A protein surface that mixes hydrophobic side chains with charged and polar ones poses a chemical problem: a binder must cover the greasy parts without stripping water from polar groups that then find no partner. The target here, a bacterial DUF1330 domain-containing protein, offered such a surface, largely on helices, and the binder was a nanobody. All structures and binding effects described here were predicted by computation, not measured.

Target sequence: MQVSNAVNPTQEQLQKFLASDFTGPVAMLNLLKFNTSAAYADGRETDLTGQQAYALYGQQMAPFVFSNGGKLLYSGSAEFTMLGEVEQLWDAVAIMEYPSKEAFVEIVAQPEVHKFAVHREAGLEGQLLIATSQNV

Starting nanobody: EVQLVESGGGQVETGGSLRLSCQASGSVSGIVVMAWFRQRPGKEREFVATINKFTGSITYGSSVKGRFTISRDNAKSTVYLQMNSLKPEDTAVYYCYAGQVGSQSWGQGTQVTVSS

Predicted starting complex, target first:
């Protein structure tokens, strides 16, 4: 099994996700890997770490998601690979629930999110984003 | 990259109607939502209406609900805003918006003026 982090989904991934038979609330599992230092696309100078820049995104994104029907289910630091192997462990785990797959894509496509996303892009080396349905 | 071109703005009397159009071109297959925003004089840009490209789901701003209708023609990559029962408070520059995961595009705007 090969793993490759990314920052944004491909068009094919998005189309397949929306076309799937999956219905109901979606819990998005984020496995986040941060840059050591923040790297803004506009070239601004900063003392922020990648994690600190990503936190600026999270501080704005979370209330926006909550006001659009989402909620934070889990947030934590990745400390240790207890079983299995990965070339480099992710730095953090977050699980955000959205009312539906359609709500997720509508929310993240809003102009407010693109404004916040400059901080995400500065802080995030890459991630996995895995859509799940809750069993419990 | 997506380019958006609005049309259909103009001057109309209170109670009148206008239909705005926005045609998208370029990499249109990645568009998730298309929307209309407006900027009234001295105010910040505000949400008017949105339509999800895949589901057809529609949402309106509270000040326009019942008076404005958003629709689309996927074959022409075009969205429309039918504006009925116009009020002087609807005077604004209307902007077309196309949202993608990871990118966005704005049109240049079209002026709508509603006279008393």
């Amino acid at each position: 099994m090969q793993v490759s982090n990314a920052v944004n989904p491909t068009q094919e991934q998005l189309q397949k996700f929306l076309a799937s038979d999956f219905t109901g609330p979606v819990a998005m599992l984020n496995l986040l890997k941060f840059n050591t230092s923040a790297a803004y696309a506009d070239g601004r100078e900063t003392d922020l770490t990648g994690q600190q820049a990503y936190a600026l995104y999270g501080q704005q994104m979370a209330p926006f998601v909550f006001s659009n029907g989402g909620k934070l289910l889990y947030s934590g630091s990745a400390e240790f690979t207890m079983l299995g192997e990965v070339e480099q462990l992710w730095d953090a785990v977050a699980i955000m629930e959205y009312p539906s797959k359609e709500a997720f894509v509508e929310i993240v496509a809003q102009p407010e999110v693109h404004k916040f996303a400059v901080h995400r892009e500065a802080g995030l080396e890459g991630q996995l984003l895995i859509a799940t349905s809750q069993n419990v | 990259e997506v380019q958006l071109v609005e049309s259909g703005g103009g001057q109309v009397e209170t109670g009148g109607s206008l239909r705005l159009s926005c045609q998208a071109s370029g990499s249109v297959s990645g568009i998730v939502v298309m929307a209309w925003f407006r900027q009234r004089p001295g105010k910040e840009r505000e949400f008017v209406a949105t339509i999800n490209k895949f589901t057809g789901s529609i949402t309106y701003g509270s000040s326009v609900k019942g008076r404005f209708t958003i629709s689309r023609d996927n074959a022409k990559s075009t969205v429309y805003l039918q504006m009925n029962s116009l009020k002087p408070e609807d005077t604004a520059v209307y902007y077309c918006y196309a949202g993608q995961v990871g990118s966005q595009s704005w049109g240049q705007g079209t002026q709508v003026t509603v006279s008393s």

Numbering runs sequentially along each chain, not by an antibody scheme. At the start, the nanobody's CDR1 lay against target Val105, Glu106 and Ala109, and CDR2 against Leu18, Glu102 and Glu106. CDR3 reached Pro9, Leu14, Val108, Ala109, Pro111 and His114, while framework Phe37 and Trp106 also met target Pro111. Each mutant was made from the best design so far, called the working design, and compared with it.

## Mutant 1: S29T, S103V, Q104M

The predicted effect of S29T, S103V and Q104M was negative. In CDR3, the Ser103 backbone had hydrogen-bonded to target His114, with Gln104 resting against the same residue, while Ser29 in CDR1 only grazed the target. The mutant could not be placed reliably, so the contacts offered no explanation.

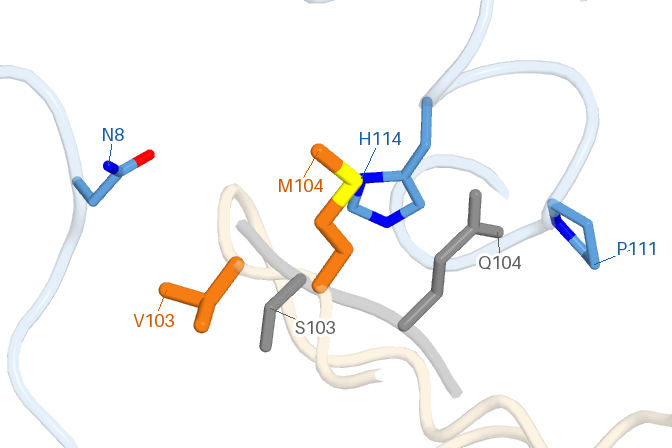
Q104M and S103V near target Asn8, Pro111 and His114, with old side chains gray, new ones orange and target residues blue. Dashes in these pictures mark polar contacts in a single prediction; the description keeps to bonds found in a majority of the models.

## Mutant 2: N52A, Y97R, G102D

With N52A, Y97R and G102D, the nanobody was expected to be a stronger binder. Ala52 in CDR2 kept contact with target Glu106 but lost asparagine's hydrogen bond. In CDR3, Arg97 still covered target Pro111 and bonded to His114 instead of the Ala109 backbone, while Asp102 settled against Asn8. Binder Phe54 gained a backbone bond to Glu106, and Ser103 lost its bond to His114. No single mutation could be credited, and all three entered the working design.

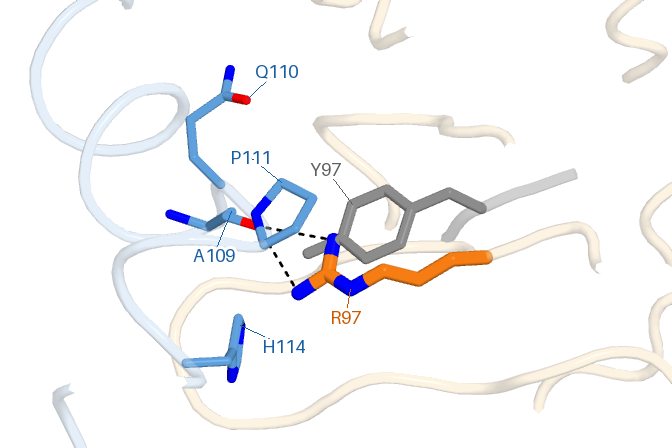
Y97R beside target Ala109, Gln110, Pro111 and His114.

## Mutant 3: F54S

F54S had a strongly negative predicted effect. Phe54 in CDR2 had spread across target Leu18, Glu102, Val105 and Glu106, and with serine there was no dependable model of the complex. An aromatic ring can cover both hydrophobic side chains and the carbon stems of glutamates, and serine was probably too small and polar to substitute.

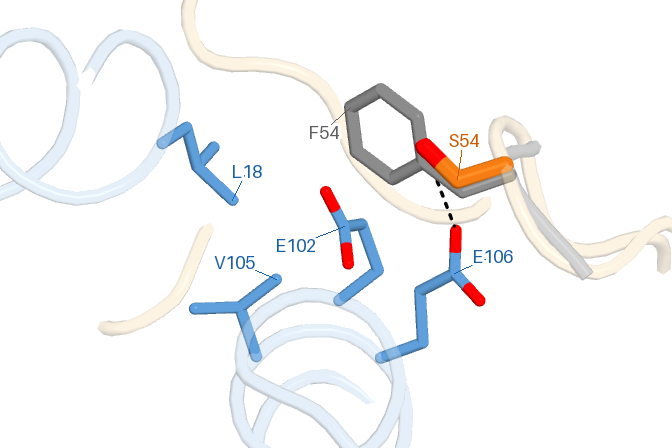
F54S with target Leu18, Glu102, Val105 and Glu106.

## Mutant 4: T55S

For T55S, the predicted effect was positive. Thr55 in CDR2 had by now come to hydrogen-bond to target Glu106 through both backbone and side chain. Serine kept these bonds and shed the packing contact, suggesting that the hydroxyl suited the carboxylate and the methyl was dispensable. Elsewhere, binder Gln104 gained a bond to target His114 and Val101 left Pro9. Ser55 joined the working design.

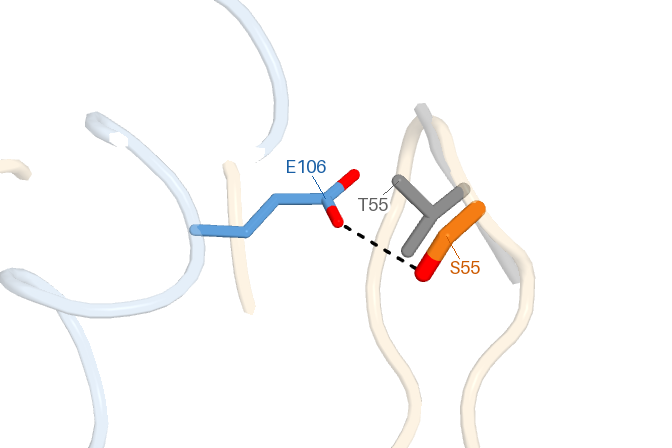
T55S next to target Glu106.

## Mutant 5: Q104H

Q104H was predicted to be essentially neutral. Gln104 had packed against and hydrogen-bonded to target His114, whereas histidine hardly reached it. Binder Arg97, which in the working design had come to bond to the target's Ala109 backbone, switched to His114, perhaps compensating. Gln104 stayed.

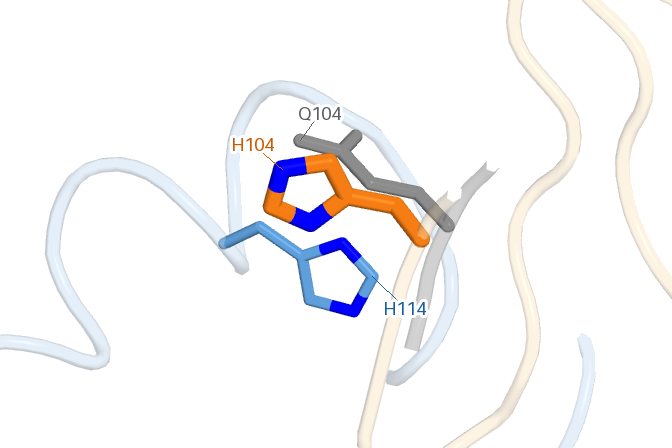
Q104H next to target His114.

## Mutant 6: V33L, K53P, R97K

The mutant carrying V33L, K53P and R97K was expected to be a much weaker binder. Val33 in CDR1 had fitted against target Glu106, Ala109 and Gln110, and Arg97 against Ala109 and Pro111, while Lys53 in CDR2 made little contact. No trustworthy pose emerged. Leucine might have crowded the site, proline strained the loop, or lysine missed arginine's bond.

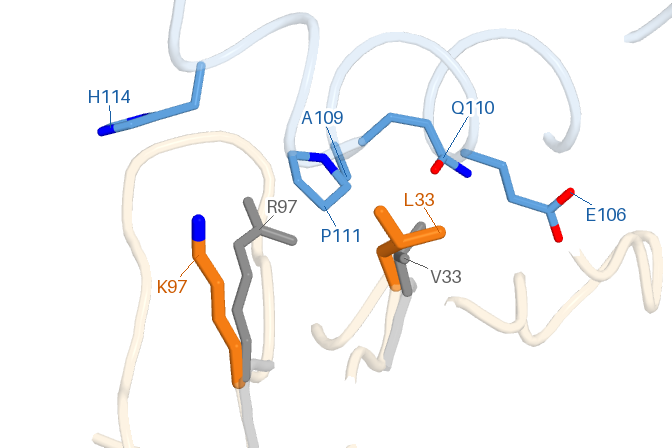
V33L and R97K laid onto the earlier design's pose, near target Glu106, Ala109, Gln110, Pro111 and His114.

## Mutant 7: V33E, F54Y

Together, V33E and F54Y gave a negative predicted effect. Tyr54 reproduced phenylalanine's contacts, but Glu33 lost valine's close fit against target Glu106, Ala109 and Gln110. A carboxylate near Glu106 was a plausible liability, although a cost from the tyrosine hydroxyl could not be excluded.

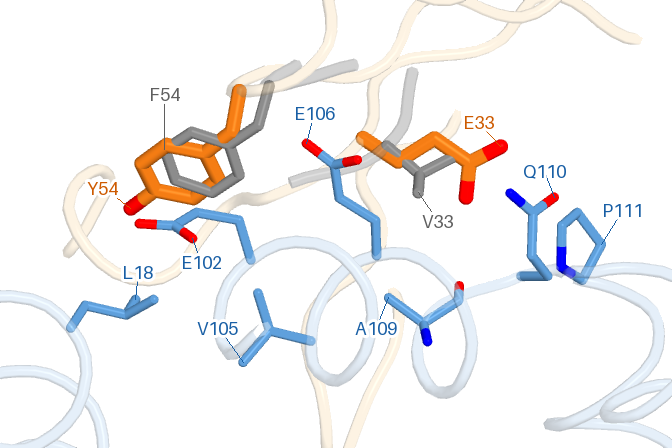
F54Y and V33E with target Leu18, Glu102, Val105, Glu106, Ala109, Gln110 and Pro111.

## Mutant 8: K53R, S55K, R97N

A weaker binder was expected from K53R, S55K and R97N. Arg53 remained peripheral. Lys55 kept the backbone bond to target Glu106 but lost the side-chain bond, despite its complementary charge. Asn97, apparently too short, lost the bond to target Ala109 and only brushed Pro111. New backbone bonds from binder Gln100 and Ser103 to His114 evidently did not compensate.

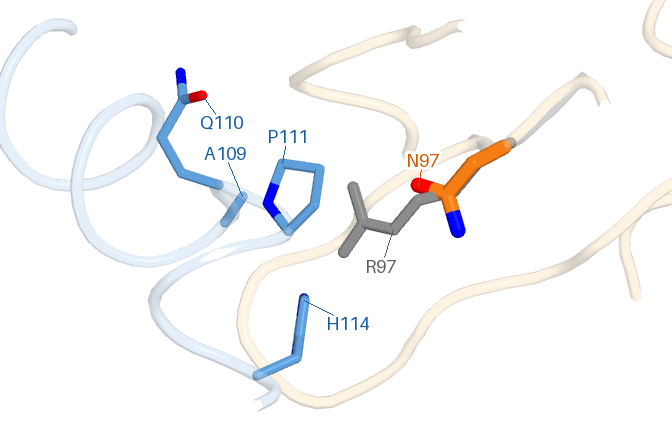
R97N beside target Ala109, Gln110, Pro111 and His114.

## Mutant 9: V33I, F54L, G99R

The predicted effect of V33I, F54L and G99R was sharply negative. The mutations enlarged the closely packed Val33, removed the ring lying on target Leu18 and Val105, and put a long cation where CDR3's Gly99 had skimmed target Ala109. Without a credible pose, their contributions remained unresolved.

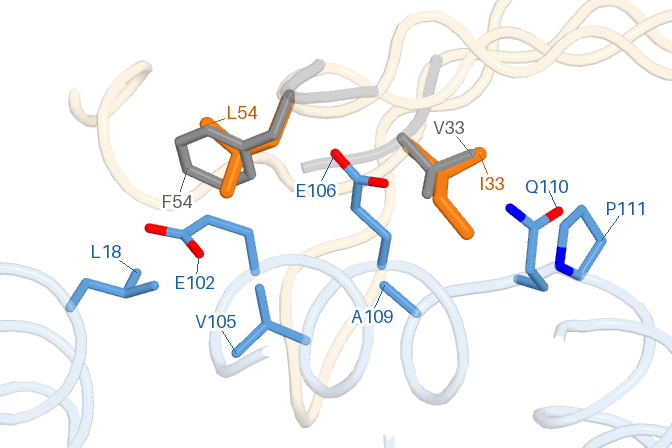
V33I and F54L laid onto the earlier design's pose, near target Leu18, Glu102, Val105, Glu106 and Ala109.

## Mutant 10: S29P, F54Y, Q104G

Combining S29P, F54Y and Q104G produced what was expected to be a weaker binder. Tyr54 again preserved the ring's contacts. Pro29 lost serine's faint touch on target Gln15, and Gly104 gave up His114. Binder Arg97 also lost its bond to Ala109, and Val33 its contact with Glu106. Proline and glycine both alter backbone flexibility, which might explain these distant losses.

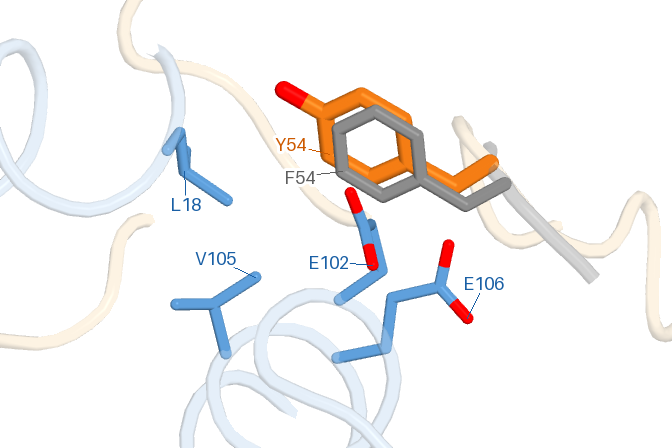
F54Y with target Leu18, Glu102, Val105 and Glu106.

## Mutant 11: A52I, F54L, R97H

For A52I, F54L and R97H, the predicted effect was heavily negative. The nanobody shifted on the target. Ile52 now lay on target Glu102, Val105 and Glu106, ground that Phe54 had covered, while Leu54 sat against Gln15 and Leu18. His97 kept Pro111 but not the bond to Ala109, and CDR1 lost packing. The fresh contacts around CDR2 apparently could not replace the former arrangement.

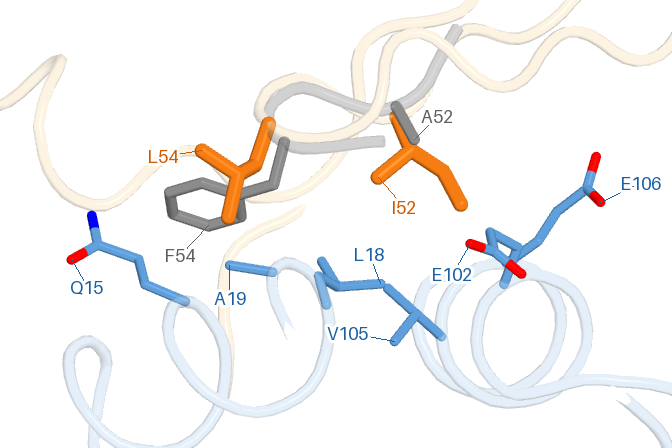
F54L and A52I, with the old binder laid onto the new pose, near target Gln15, Leu18, Glu102, Val105 and Glu106.

## Mutant 12: R97Y, Q104E

R97Y and Q104E yielded a nanobody expected to be a stronger binder. The restored Tyr97, like arginine, bonded to the target's Ala109 backbone and covered Pro111, a natural partner for an aromatic ring. Glu104 rested on target His114 without glutamine's hydrogen bond. Binder Gln100 and Ser103 gained backbone bonds to His114, and Val101 regained Pro9, so the benefit may have come from a better-seated CDR3. Both mutations were carried forward.

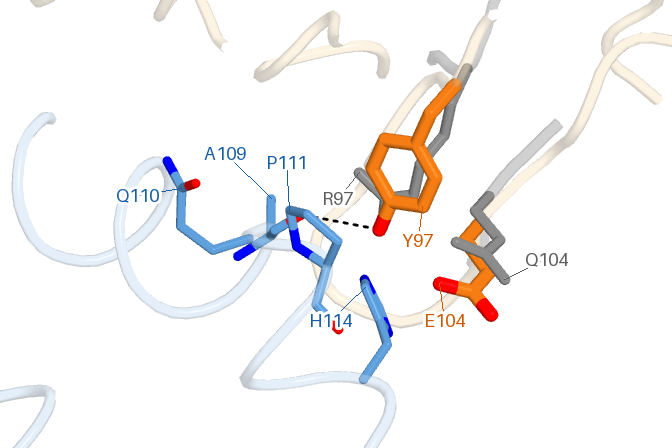
R97Y and Q104E near target Ala109, Gln110, Pro111 and His114.

## Mutant 13: Y97G

Y97G alone was expected to make a far weaker binder. Glycine kept no lasting contact with the target, losing both the bond to Ala109 and the cover over Pro111. This single mutation pointed to the side chain at binder position 97 as an anchor.

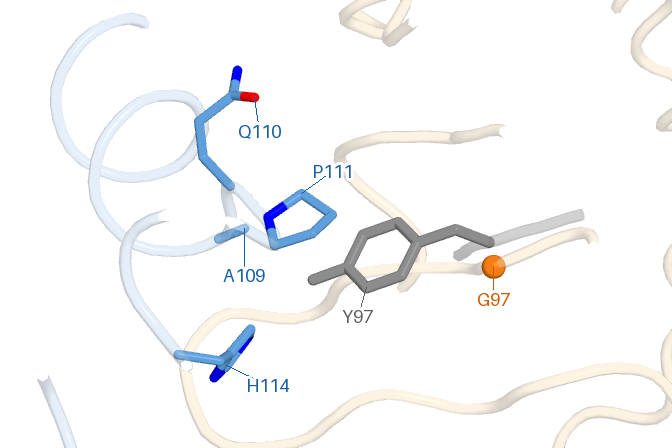
Y97G beside target Ala109, Gln110, Pro111 and His114.

## Mutant 14: Y97I, G99S, D102E

Changing CDR3 by Y97I, G99S and D102E had a negative predicted effect. Ile97 scarcely met target Pro111, but Ser99 took over that contact and the bond to Ala109, and Glu102 added a bond to target Asn8. Meanwhile, binder Phe54 and Val101 both left target Val105, and Val101 left Pro9. New polar contacts seemed a poor exchange for hydrophobic packing.

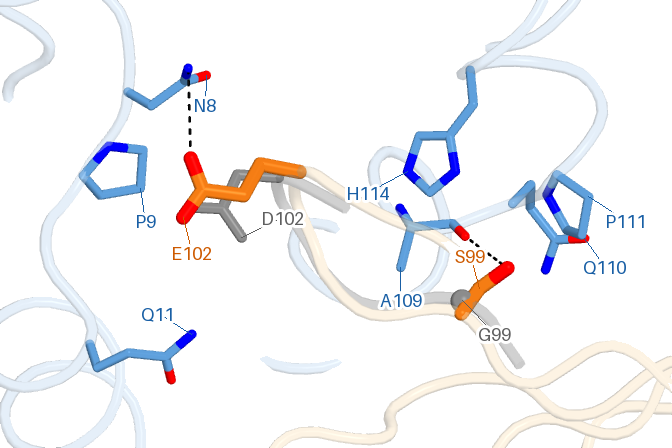
D102E and G99S near target Asn8, Pro9, Ala109, Pro111 and His114.

## Mutant 15: V32A, A52F, D102G

The predicted effect was positive for V32A, A52F and D102G. Ala32 in CDR1 retained target Val105 and Glu106 but released Ala109. Phe52 extended from Glu106 to Gln110, which binder Val33 no longer touched. Gly102 gave up aspartate's packing on target Asn8, and binder Ser29 gained a bond to Gln15. The smaller residue at 32 may have complemented the larger one at 52, though neither was tested alone. This became the working design.

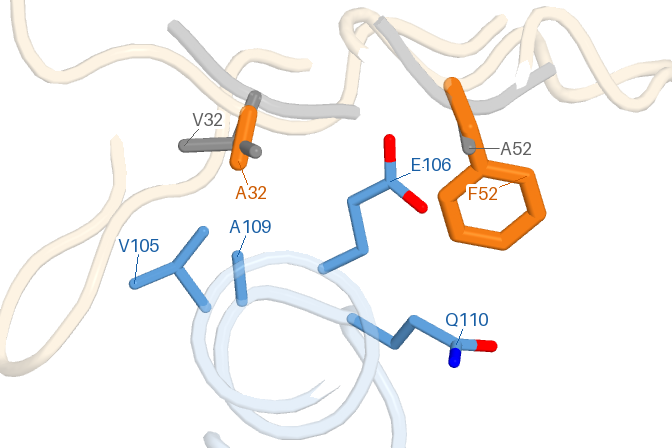
V32A and A52F with target Val105, Glu106, Ala109 and Gln110.

## Mutant 16: V33S, V101I, S103Y

After V33S, V101I and S103Y, a weaker binder was expected. Ile101 kept valine's hydrophobic partners and added target Phe104, while Tyr103 added a bond to the Pro9 backbone. However, Ser33 lost valine's hold on target Glu106 and Ala109, and binder Tyr97 lost its bond to Ala109. These central losses probably outweighed the gains.

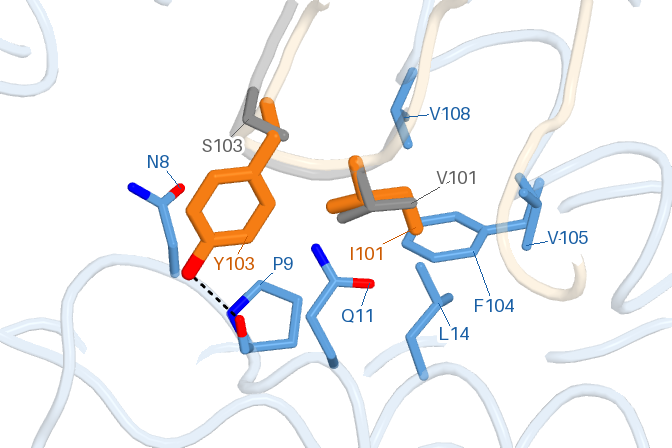
V101I and S103Y near target Pro9, Leu14, Phe104, Val105 and Val108.

## Mutant 17: Y97N, V101A, E104Q

Y97N, V101A and E104Q were negative in their combined predicted effect. Asn97 again missed target Ala109 and only grazed Pro111. Val101 had filled the patch of target Pro9, Leu14, Val105 and Val108, of which alanine reached only Leu14. Gln104 packed on His114 as glutamate had, making the two shortened side chains the likelier causes.

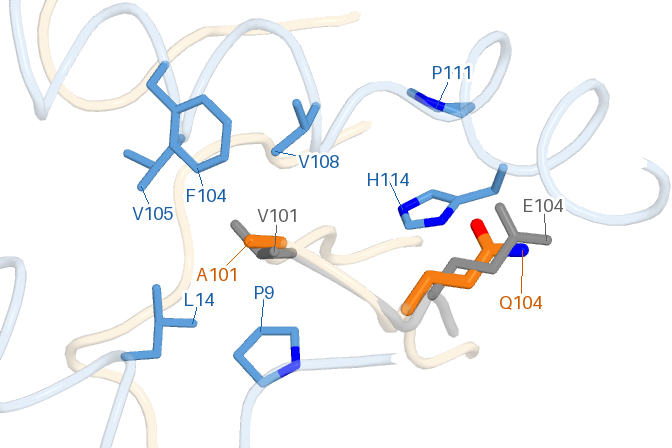
V101A and E104Q near target Pro9, Leu14, Val105, Val108 and His114.

## The design and its site

Mutant 15 was the best overall, with a confidently modelled interface, and was expected to be a much stronger binder than the starting nanobody. Its net mutations were V32A, N52F, T55S and Q104E.

Final nanobody: EVQLVESGGGQVETGGSLRLSCQASGSVSGIAVMAWFRQRPGKEREFVATIFKFSGSITYGSSVKGRFTISRDNAKSTVYLQMNSLKPEDTAVYYCYAGQVGSESWGQGTQVTVSS

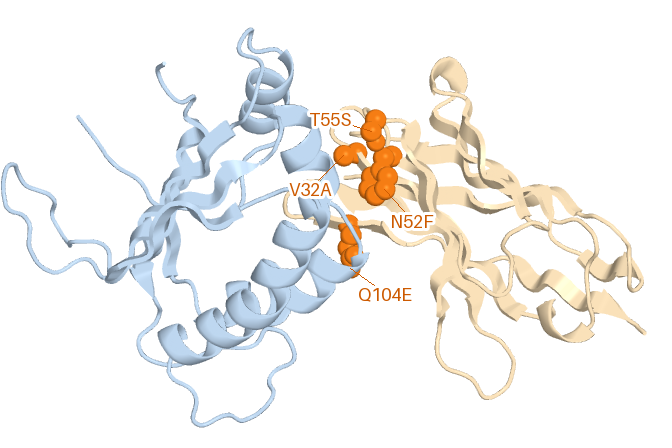
The whole final complex, with the target pale blue, the binder pale orange and side chains that differ from the start as orange spheres.

The predictions favored two aromatic anchors on the binder: Phe54 across target Leu18, Glu102, Val105 and Glu106, and Tyr97 over Pro111, bonded to the Ala109 backbone. Arginine could make the same contacts at 97. Serine at 55 suited target Glu106. Less directly, the models supported compact hydrophobic residues at binder positions 32 and 33, phenylalanine at 52, and valine at 101 against target Pro9, Leu14, Val105 and Val108. Target His114 was held by the backbone of binder Gln100 and Ser103, with Glu104 alongside.

The clearest thing to avoid was shrinking either anchor. Every replacement of binder Val33 also accompanied weaker predicted binding, though always with other mutations. Extra hydrogen bonds did not rescue mutants that lost central packing: the predictions favored keeping the hydrophobic surface covered, with polar partners for Glu106, the Ala109 backbone and His114.